# Mutating a nanobody against a Rhodococcus DUF4913 protein

The target was a DUF4913 domain-containing protein from Rhodococcus opacus. Its site spanned helices and loops, with aromatic and other nonpolar side chains beside polar and charged ones.

Target sequence: MNPDGPTPVDVAELLDRIADLEKRLAATGDRQDMFAQALDAFEGAVHSAAAVDVAALAADDKDDTEQDRQPEKIDMAVLYDWVHTHVGKWAQRKIPRSATGTSGMRWCPWWFQHPEAVSRFEALRRAWTVCVRAKDPTAMAVYFRDFYDRTLDALTSETGPFHACSPAGHRDTEFVPIAEPPWEGDPHGPTHTDDVPSRSA

Starting nanobody: QVQLQESGGGLVQPGGSLRLSCAASGSTSDIDVYGWYRQAPGKQRELVAAIISGGITSYADSVKGRFTISRDNAKNTVYLQMNSLKPEDTAVYYCTASVNGGTTVYWGQGTQVTVSS

Predicted starting complex, target first:
């Protein structure tokens, strides 16, 4: 028995994964085409001094795969690969080895354990998909100035979500304390302290 | 809505191996990331391994090459195979499950791993 070799490969499972990736690639292409058409319409509306209905542009980017689509669901595998490729493999920054005792940018190799980072990188990825396909040759310069730099600065700030992290490891960061009344069904109340985050409903 | 049950901890000699299991039940279809954290006495909790939906794995430098995280989707179970154990690996190990981009994280009760002569 060879536990290190490939298990008896389920060819049907591999074919299903390939089909899924191909479907996702095609859907991405369709969304890019719709964005291109919407931007062309917006440009024309601006020339005629007519206001573009932003809600109509957003509505044209619908996906007919699921009627009851989960709102704002993030595909974490897609996001991970995108961040690895478009941030982690080419961004050159001076990052301290330790989270203690030095000023400078903070980075967490396990950025996906930080909800703020997940949300901000997903927004960045979506902005990138529009900008990289834009006809305007300055679109990527705007992307870096307005979206990439802002995102990276926010995340890597000494006070940002990675402030307790370093290349050596992830440390949980506390959420901003919000002074609000206890939510219904909060079993722990304000006097409870717990080293294990109690974030379940 | 997700419950996690760890098992497989115990006492082992340096250089030995253990396999931790984490069985997930409840609303498991929404889980994005499974993780293994550990907390040694007097130290802060640290993430040592994670597996993202789609099978991508990530490891702390201190365990890379010695620990392997894996998932059995049919059983909703995540494993941590720990080889070449060192006294520094002594800790309570916790399984976690993240949903909705990490907005909600569920924790198991923990299982003790002790590496000692």
């Amino acid at each position: 028995m060879n536990p290190d070799g490939p298990t008896p490969v389920d060819v049907a499972e591999l074919l299903d994964r390939i089909a899924d990736l191909e479907k996702r690639l095609a859907a991405t292409g369709d969304r890019q085409d719709m964005f291109a058409q919407a931007l062309d319409a917006f440009e024309g509306a601006v020339h005629s001094a007519a206001a573009v209905d932003v809600a109509a542009l957003a509505a044209d980017d619908k996906d007919d795969t699921e009627q009851d689509r989960q709102p704002e669901k993030i595909d974490m595998a897609v996001l991970y690969d995108w961040v690895h490729t478009h941030v982690g493999k080419w961004a050159q920054r001076k990052i301290p080895r330790s989270a203690t005792g030095t000023s400078g940018m903070r980075w967490c190799p396990w950025w996906f354990q930080h909800p703020e980072a997940v949300s901000r990188f997903e927004a960045l990825r979506r902005a990138w998909t529009v900008c990289v396909r834009a006809k305007d040759p300055t679109a990527m310069a705007v992307y870096f100035r307005d979206f990439y730099d802002r995102t990276l600065d926010a995340l890597t700030s000494e006070t940002g979500p990675f402030h307790a992290c370093s290349p050596a490891g992830h440390r949980d960061t506390e959420f901003v304390p919000i002074a609000e009344p206890p939510w219904e069904g909060d079993p722990h109340g304000p006097t409870h302290t717990d080293d294990v985050p109690s974030r379940s409903a | 809505q997700v419950q996690l049950q760890e098992s497989g901890g115990g006492l082992v000699q340096p250089g030995g191996s253990l396999r931790l299991s984490c069985a997930a039940s409840g609303s498991t279809s929404d889980i994005d990331v499974y993780g293994w954290y550990r907390q040694a006495p007097g130290k802060q909790r640290e993430l040592v391994a994670a597996i993202i939906s789609g099978g991508i794995t990530s490891y702390a430098d201190s365990v890379k090459g010695r620990f392997t995280i894996s998932r059995d989707n049919a059983k909703n179970t995540v494993y941590l195979q720990m080889n070449s154990l060192k006294p520094e690996d002594t800790a309570v190990y916790y399984c976690t499950a993240s949903v909705n981009g990490g907005t909600t994280v569920y924790w198991g009760q923990g299982t003790q791993v002790t590496v000692s002569s």

All structures and binding outcomes described here were computed, and none was measured. Residues are numbered sequentially along each chain, not by an antibody scheme.

Initially, the binder's CDR1 and CDR2 loops rested against target Met76, Tyr80, Trp110 and Phe112, while its framework met Trp110, Gln113 and His170 through Asp172. Each step mutated the running best, beginning with this nanobody.

## Step 1: Gly101Tyr

Binder Gly101, in CDR3, only grazed target Met76, Pro115 and Val118. With tyrosine there, the design was predicted to bind better and became the running best.

Tyr101 packed against target Ile74, Met76 and Val118 and hydrogen-bonded to the Ile74 backbone. The pose shifted, separating binder Asp32 from Met76 and breaking binder Tyr37's hydrogen bond to target Asp172. Covering the nonpolar patch probably outweighed those losses.

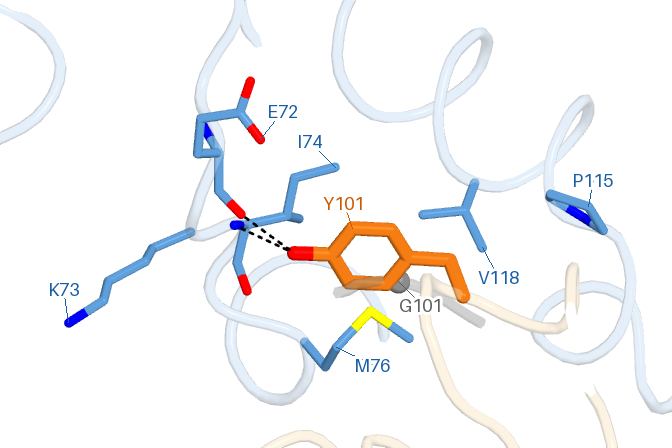
Gly101Tyr, with the old side chain gray, the new one orange and target residues, including Ile74, Met76 and Val118, blue. Here and below, any dashes link polar atoms that lie close in one sampled model; the text follows the consensus of the predictions, so the two can differ.

## Step 2: Thr103Val

Further along CDR3, Thr103 brushed target Pro115. Valine, similar in shape but lacking the hydroxyl, ranked about the same and was not kept. It settled against Pro115 while binder Tyr37 lost its packing against target Asp172, changes that may have offset each other.

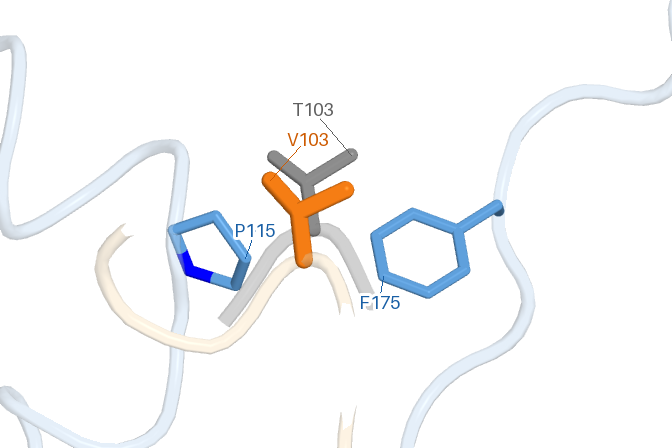
Thr103Val with target Pro115 and Phe175.

## Step 3: Tyr101Lys

Lysine replaced the CDR3 tyrosine that lay against target Ile74, Met76 and Val118. The variant ranked lower and could not be placed reliably on the target. A flexible, charged chain was presumably a poor substitute for a ring on this nonpolar surface.

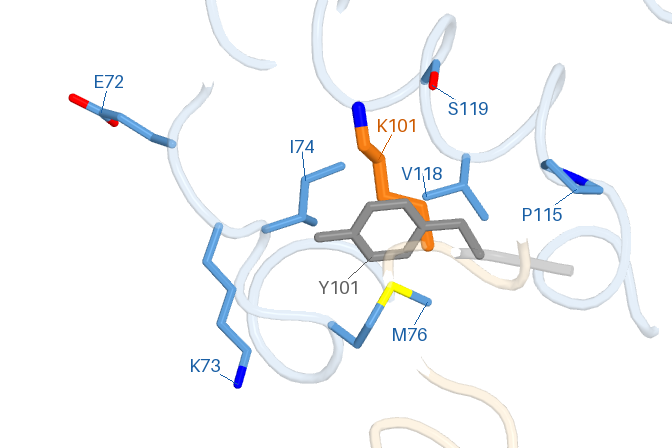
Tyr101Lys with target Ile74, Met76 and Val118.

## Step 4: Tyr101Ala

Alanine removed the same ring and its hydrogen bond to the target's Ile74 backbone. The modelled interface deteriorated. Ala101 reached only Val118, and although binder Asp32 regained target Met76, a salt bridge between framework Arg45 and target Asp172 disappeared. A methyl group seemed too small to cover the patch.

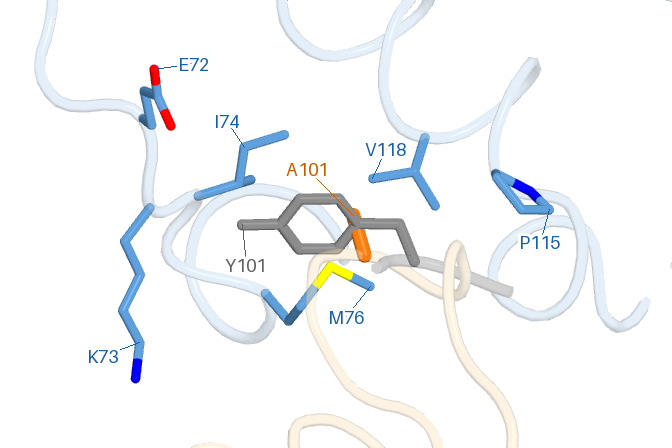
Tyr101Ala with target Ile74, Met76 and Val118.

## Step 5: Ile52Tyr

In CDR2, Ile52 nestled against target Met76, Tyr80 and Phe112. The tyrosine variant was predicted to bind far worse. No dependable pose emerged, but the long, rigid side chain may have crowded this hydrophobic cluster.

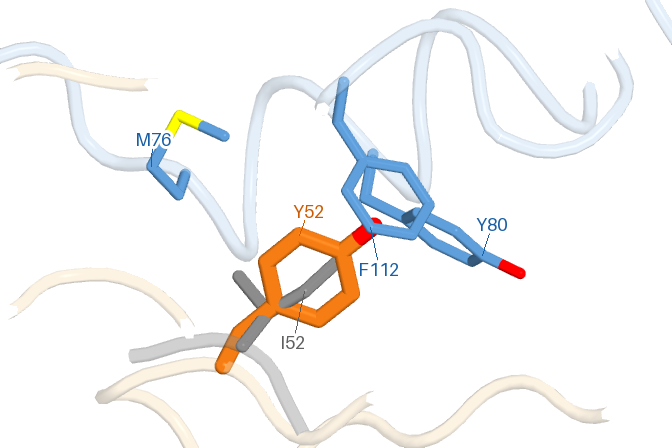
Ile52Tyr laid onto the earlier design's pose, with target Met76, Tyr80 and Phe112.

## Step 6: Ile52Val

Valine trimmed one carbon from the isoleucine touching those same target residues. This design ranked lower, and its placement was uncertain. Since a larger and a smaller residue both lost ground, isoleucine probably matched the available space, and it stayed.

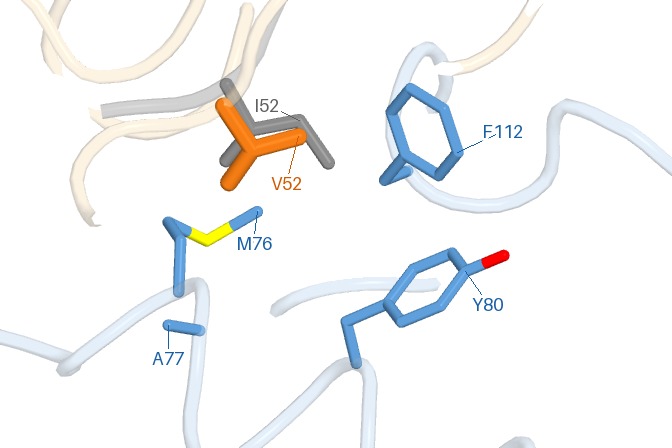
Ile52Val with target Met76, Ala77, Tyr80 and Phe112.

## Step 7: Tyr101Trp

Tryptophan put a larger ring system where binder Tyr101 met target Ile74, Met76 and Val118. Predicted binding was far worse, with no trustworthy pose. Alongside lysine and alanine, this suggested that tyrosine's particular shape and hydroxyl mattered more than aromatic character alone.

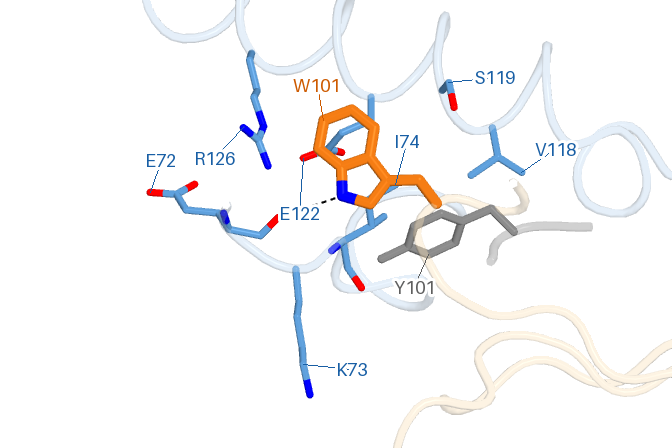
Tyr101Trp with target Ile74, Val118, Ser119 and Glu122.

## Step 8: Gly102Arg

Gly102 in CDR3 made only glancing contact with target Pro115. Arginine there ranked far lower and left the binding geometry unresolved. There may have been no room for it, or the loop may have needed backbone angles that glycine adopts most easily.

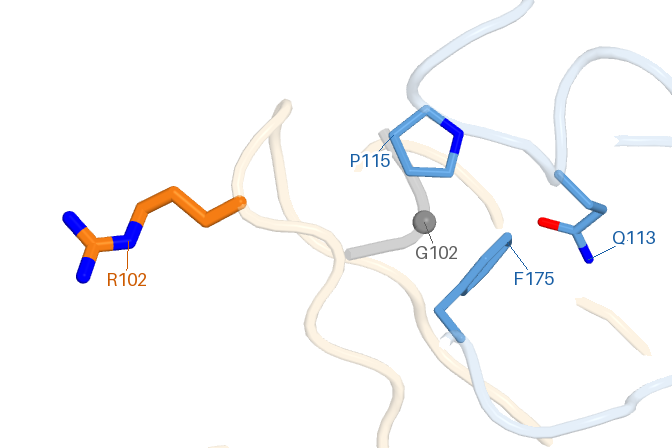
Gly102Arg laid onto the earlier design's pose, with target Gln113, Pro115 and Phe175.

## Step 9: Ser98Gly

Ser98, also in CDR3, hydrogen-bonded to target Gln113. With glycine in its place, the nanobody was predicted to bind far worse and could not be positioned with confidence. Losing the hydroxyl and loosening the loop could both have contributed.

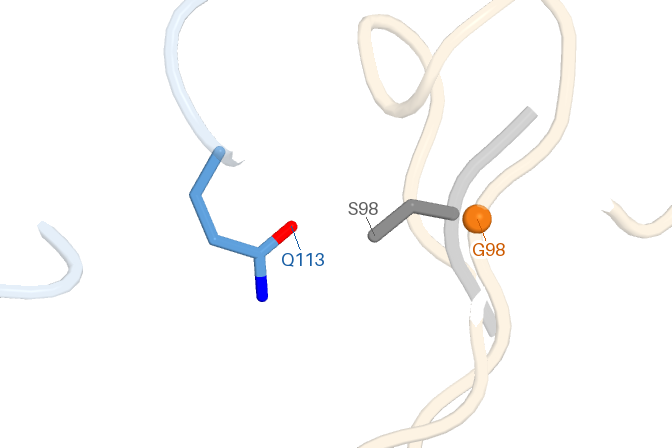
Ser98Gly laid onto the earlier design's pose, with target Gln113.

## Step 10: Gly102Leu

Leucine added a nonpolar side chain where binder Gly102 skimmed target Pro115. It ranked far lower, again without a reliable pose. Because arginine had fared similarly, bulk or backbone strain was a likelier cause than charge. The running best still carried only Gly101Tyr.

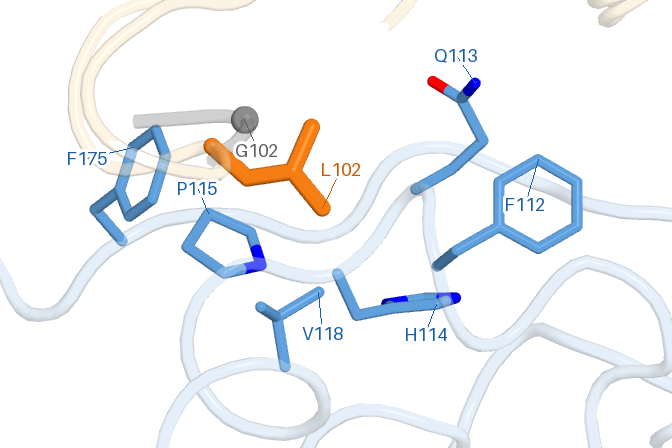
Gly102Leu with target Phe112, Gln113, Pro115 and Phe175.

## Step 11: Ser58Pro

In the running best, CDR2 Ser58 hydrogen-bonded to target Tyr80 and leaned on Trp110. With proline, the modelled interface improved greatly, making Ser58Pro/Gly101Tyr the running best.

Pro58 gave up the hydrogen bond but packed against target Tyr80, Trp110 and Phe112, while binder Tyr37 lost its packing against target Asp172. Proline's ring sits favorably on aromatic faces and restricts the backbone, and either property might explain the gain.

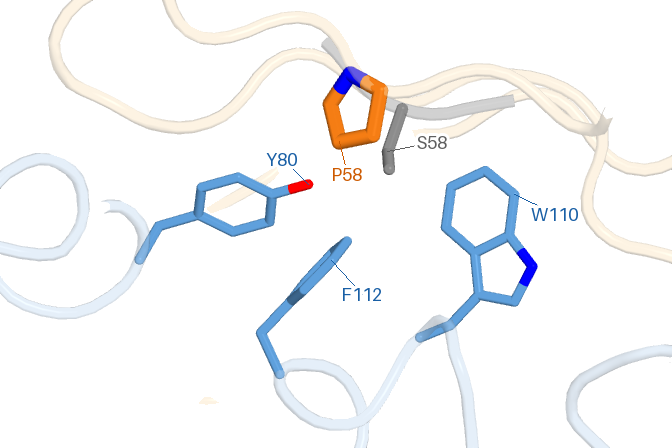
Ser58Pro with target Tyr80, Trp110 and Phe112.

## Step 12: Tyr59Asn

The next CDR2 residue, Tyr59, scarcely reached target Trp110. Asparagine there was predicted to bind worse. Its contact with Trp110 was just as marginal, so the contacts did not explain the decline.

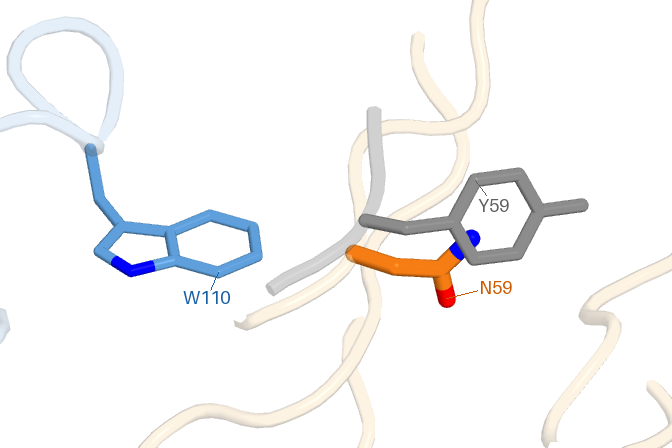
Tyr59Asn with target Trp110.

## Step 13: Ser98Arg

Arginine replaced the small CDR3 serine that bonded to target Gln113. The design ranked lower. Arg98 hydrogen-bonded to both the side chain and backbone of Gln113 and packed against it, but binder Tyr101 lost contact with target Met76. Accommodating a long, charged residue may have cost more than the added contacts returned.

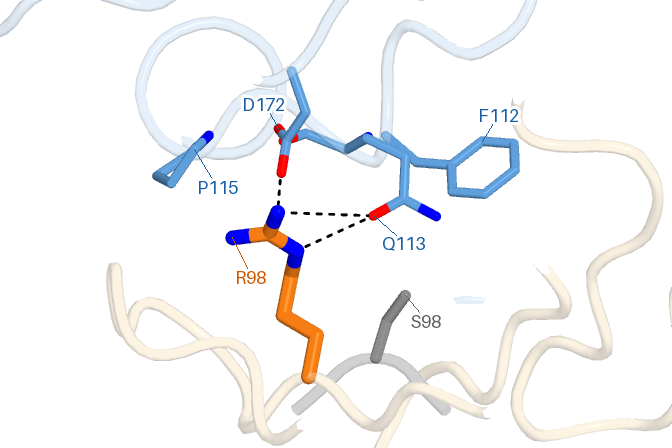
Ser98Arg with target Phe112, Gln113, Pro115 and Asp172.

## Step 14: Tyr59Trp

Binder Tyr59, at the fringe of target Trp110, was enlarged to tryptophan. The modelled interface deteriorated. The contact remained faint and offered no explanation, although tyrosine might have supported the nanobody's own structure better than either replacement.

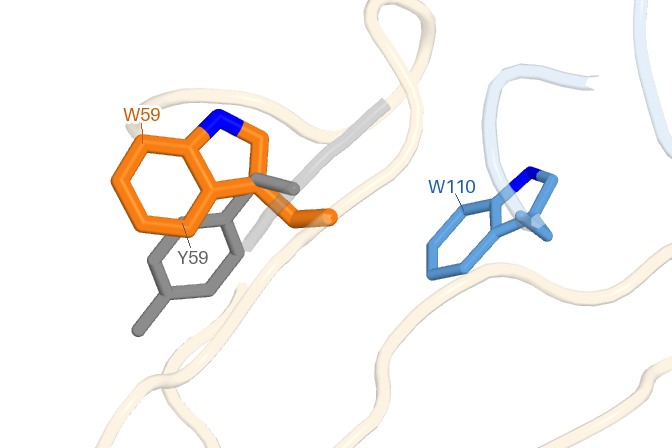
Tyr59Trp with target Trp110.

## Step 15: Ser98Lys

Lysine brought a positive charge to where binder Ser98 bonded to target Gln113. This variant was predicted to bind worse. Like arginine, it packed against Gln113 and bonded to its side chain and backbone, but no contact was lost elsewhere. The shared penalty may therefore have come from confining a flexible, charged chain and partly shielding it from water.

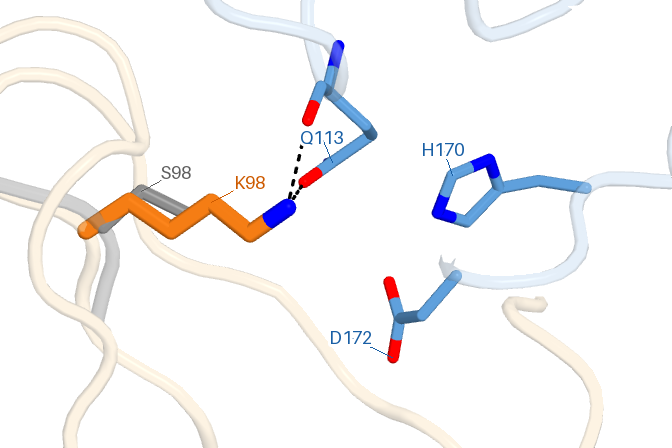
Ser98Lys with target Gln113, His170 and Asp172.

## Step 16: Ser98Asn

Asparagine exchanged binder Ser98's hydroxyl, the partner of target Gln113, for an amide. The design ranked higher and became the running best.

Asn98 also hydrogen-bonded to Gln113, so the contacts alone did not account for the gain. A compact, neutral amide may have offered better bonding geometry than serine, without glycine's looseness or the length and charge of arginine and lysine.

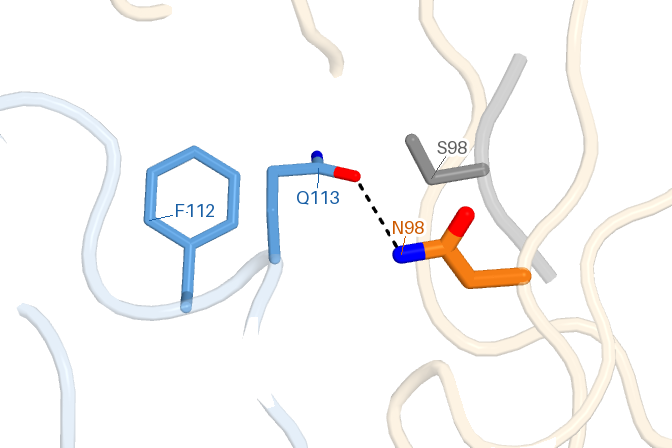
Ser98Asn with target Phe112 and Gln113.

## Step 17: Asp30Ser

Asp30 in CDR1 had no consistent contact with the target. Changing it to serine left predicted binding essentially unchanged, and the mutation was not kept. Serine found no lasting partner either, suggesting that this position lay outside the interface.

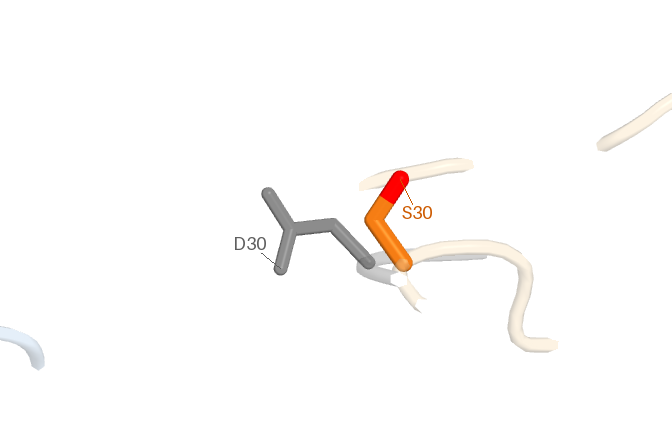
Asp30Ser, with no target residue close enough to be drawn.

## The resulting design: Ser58Pro/Ser98Asn/Gly101Tyr

The best design overall carried Ser58Pro/Ser98Asn/Gly101Tyr. It was predicted to bind far better than the starting nanobody, and its interface was modelled with confidence.

Final sequence: QVQLQESGGGLVQPGGSLRLSCAASGSTSDIDVYGWYRQAPGKQRELVAAIISGGITPYADSVKGRFTISRDNAKNTVYLQMNSLKPEDTAVYYCTANVNYGTTVYWGQGTQVTVSS

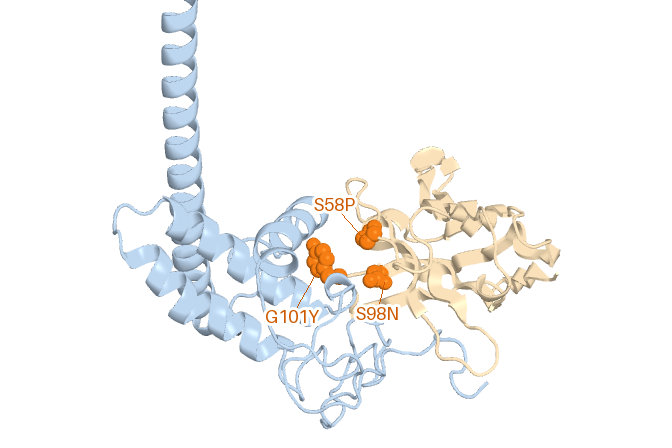
The whole final complex, with the target pale blue, the binder pale orange and side chains that differ from the start as orange spheres.

## What this target wanted from a binder

The predictions favored closely fitted nonpolar residues against target Met76, Tyr80, Trp110 and Phe112, notably binder Ile52 and Pro58. In CDR3, they favored tyrosine at 101 to cover target Ile74, Met76 and Val118 and bond to the Ile74 backbone. Binder position 98 did best with a short, neutral hydrogen-bonding partner for target Gln113, preferably asparagine.

Binder Val33, Leu47, Ala50 and Ile56 extended the nonpolar packing, while framework Tyr37, Gln44 and Arg45 met target His170, Arg171 and Asp172, respectively. These positions were never varied, so their preferences remained untested.

On the binder, the predictions argued against resizing Ile52, replacing Tyr59 or Tyr101, adding bulk at Gly102, and putting glycine or a long, positively charged residue at 98, even when the latter made extra hydrogen bonds.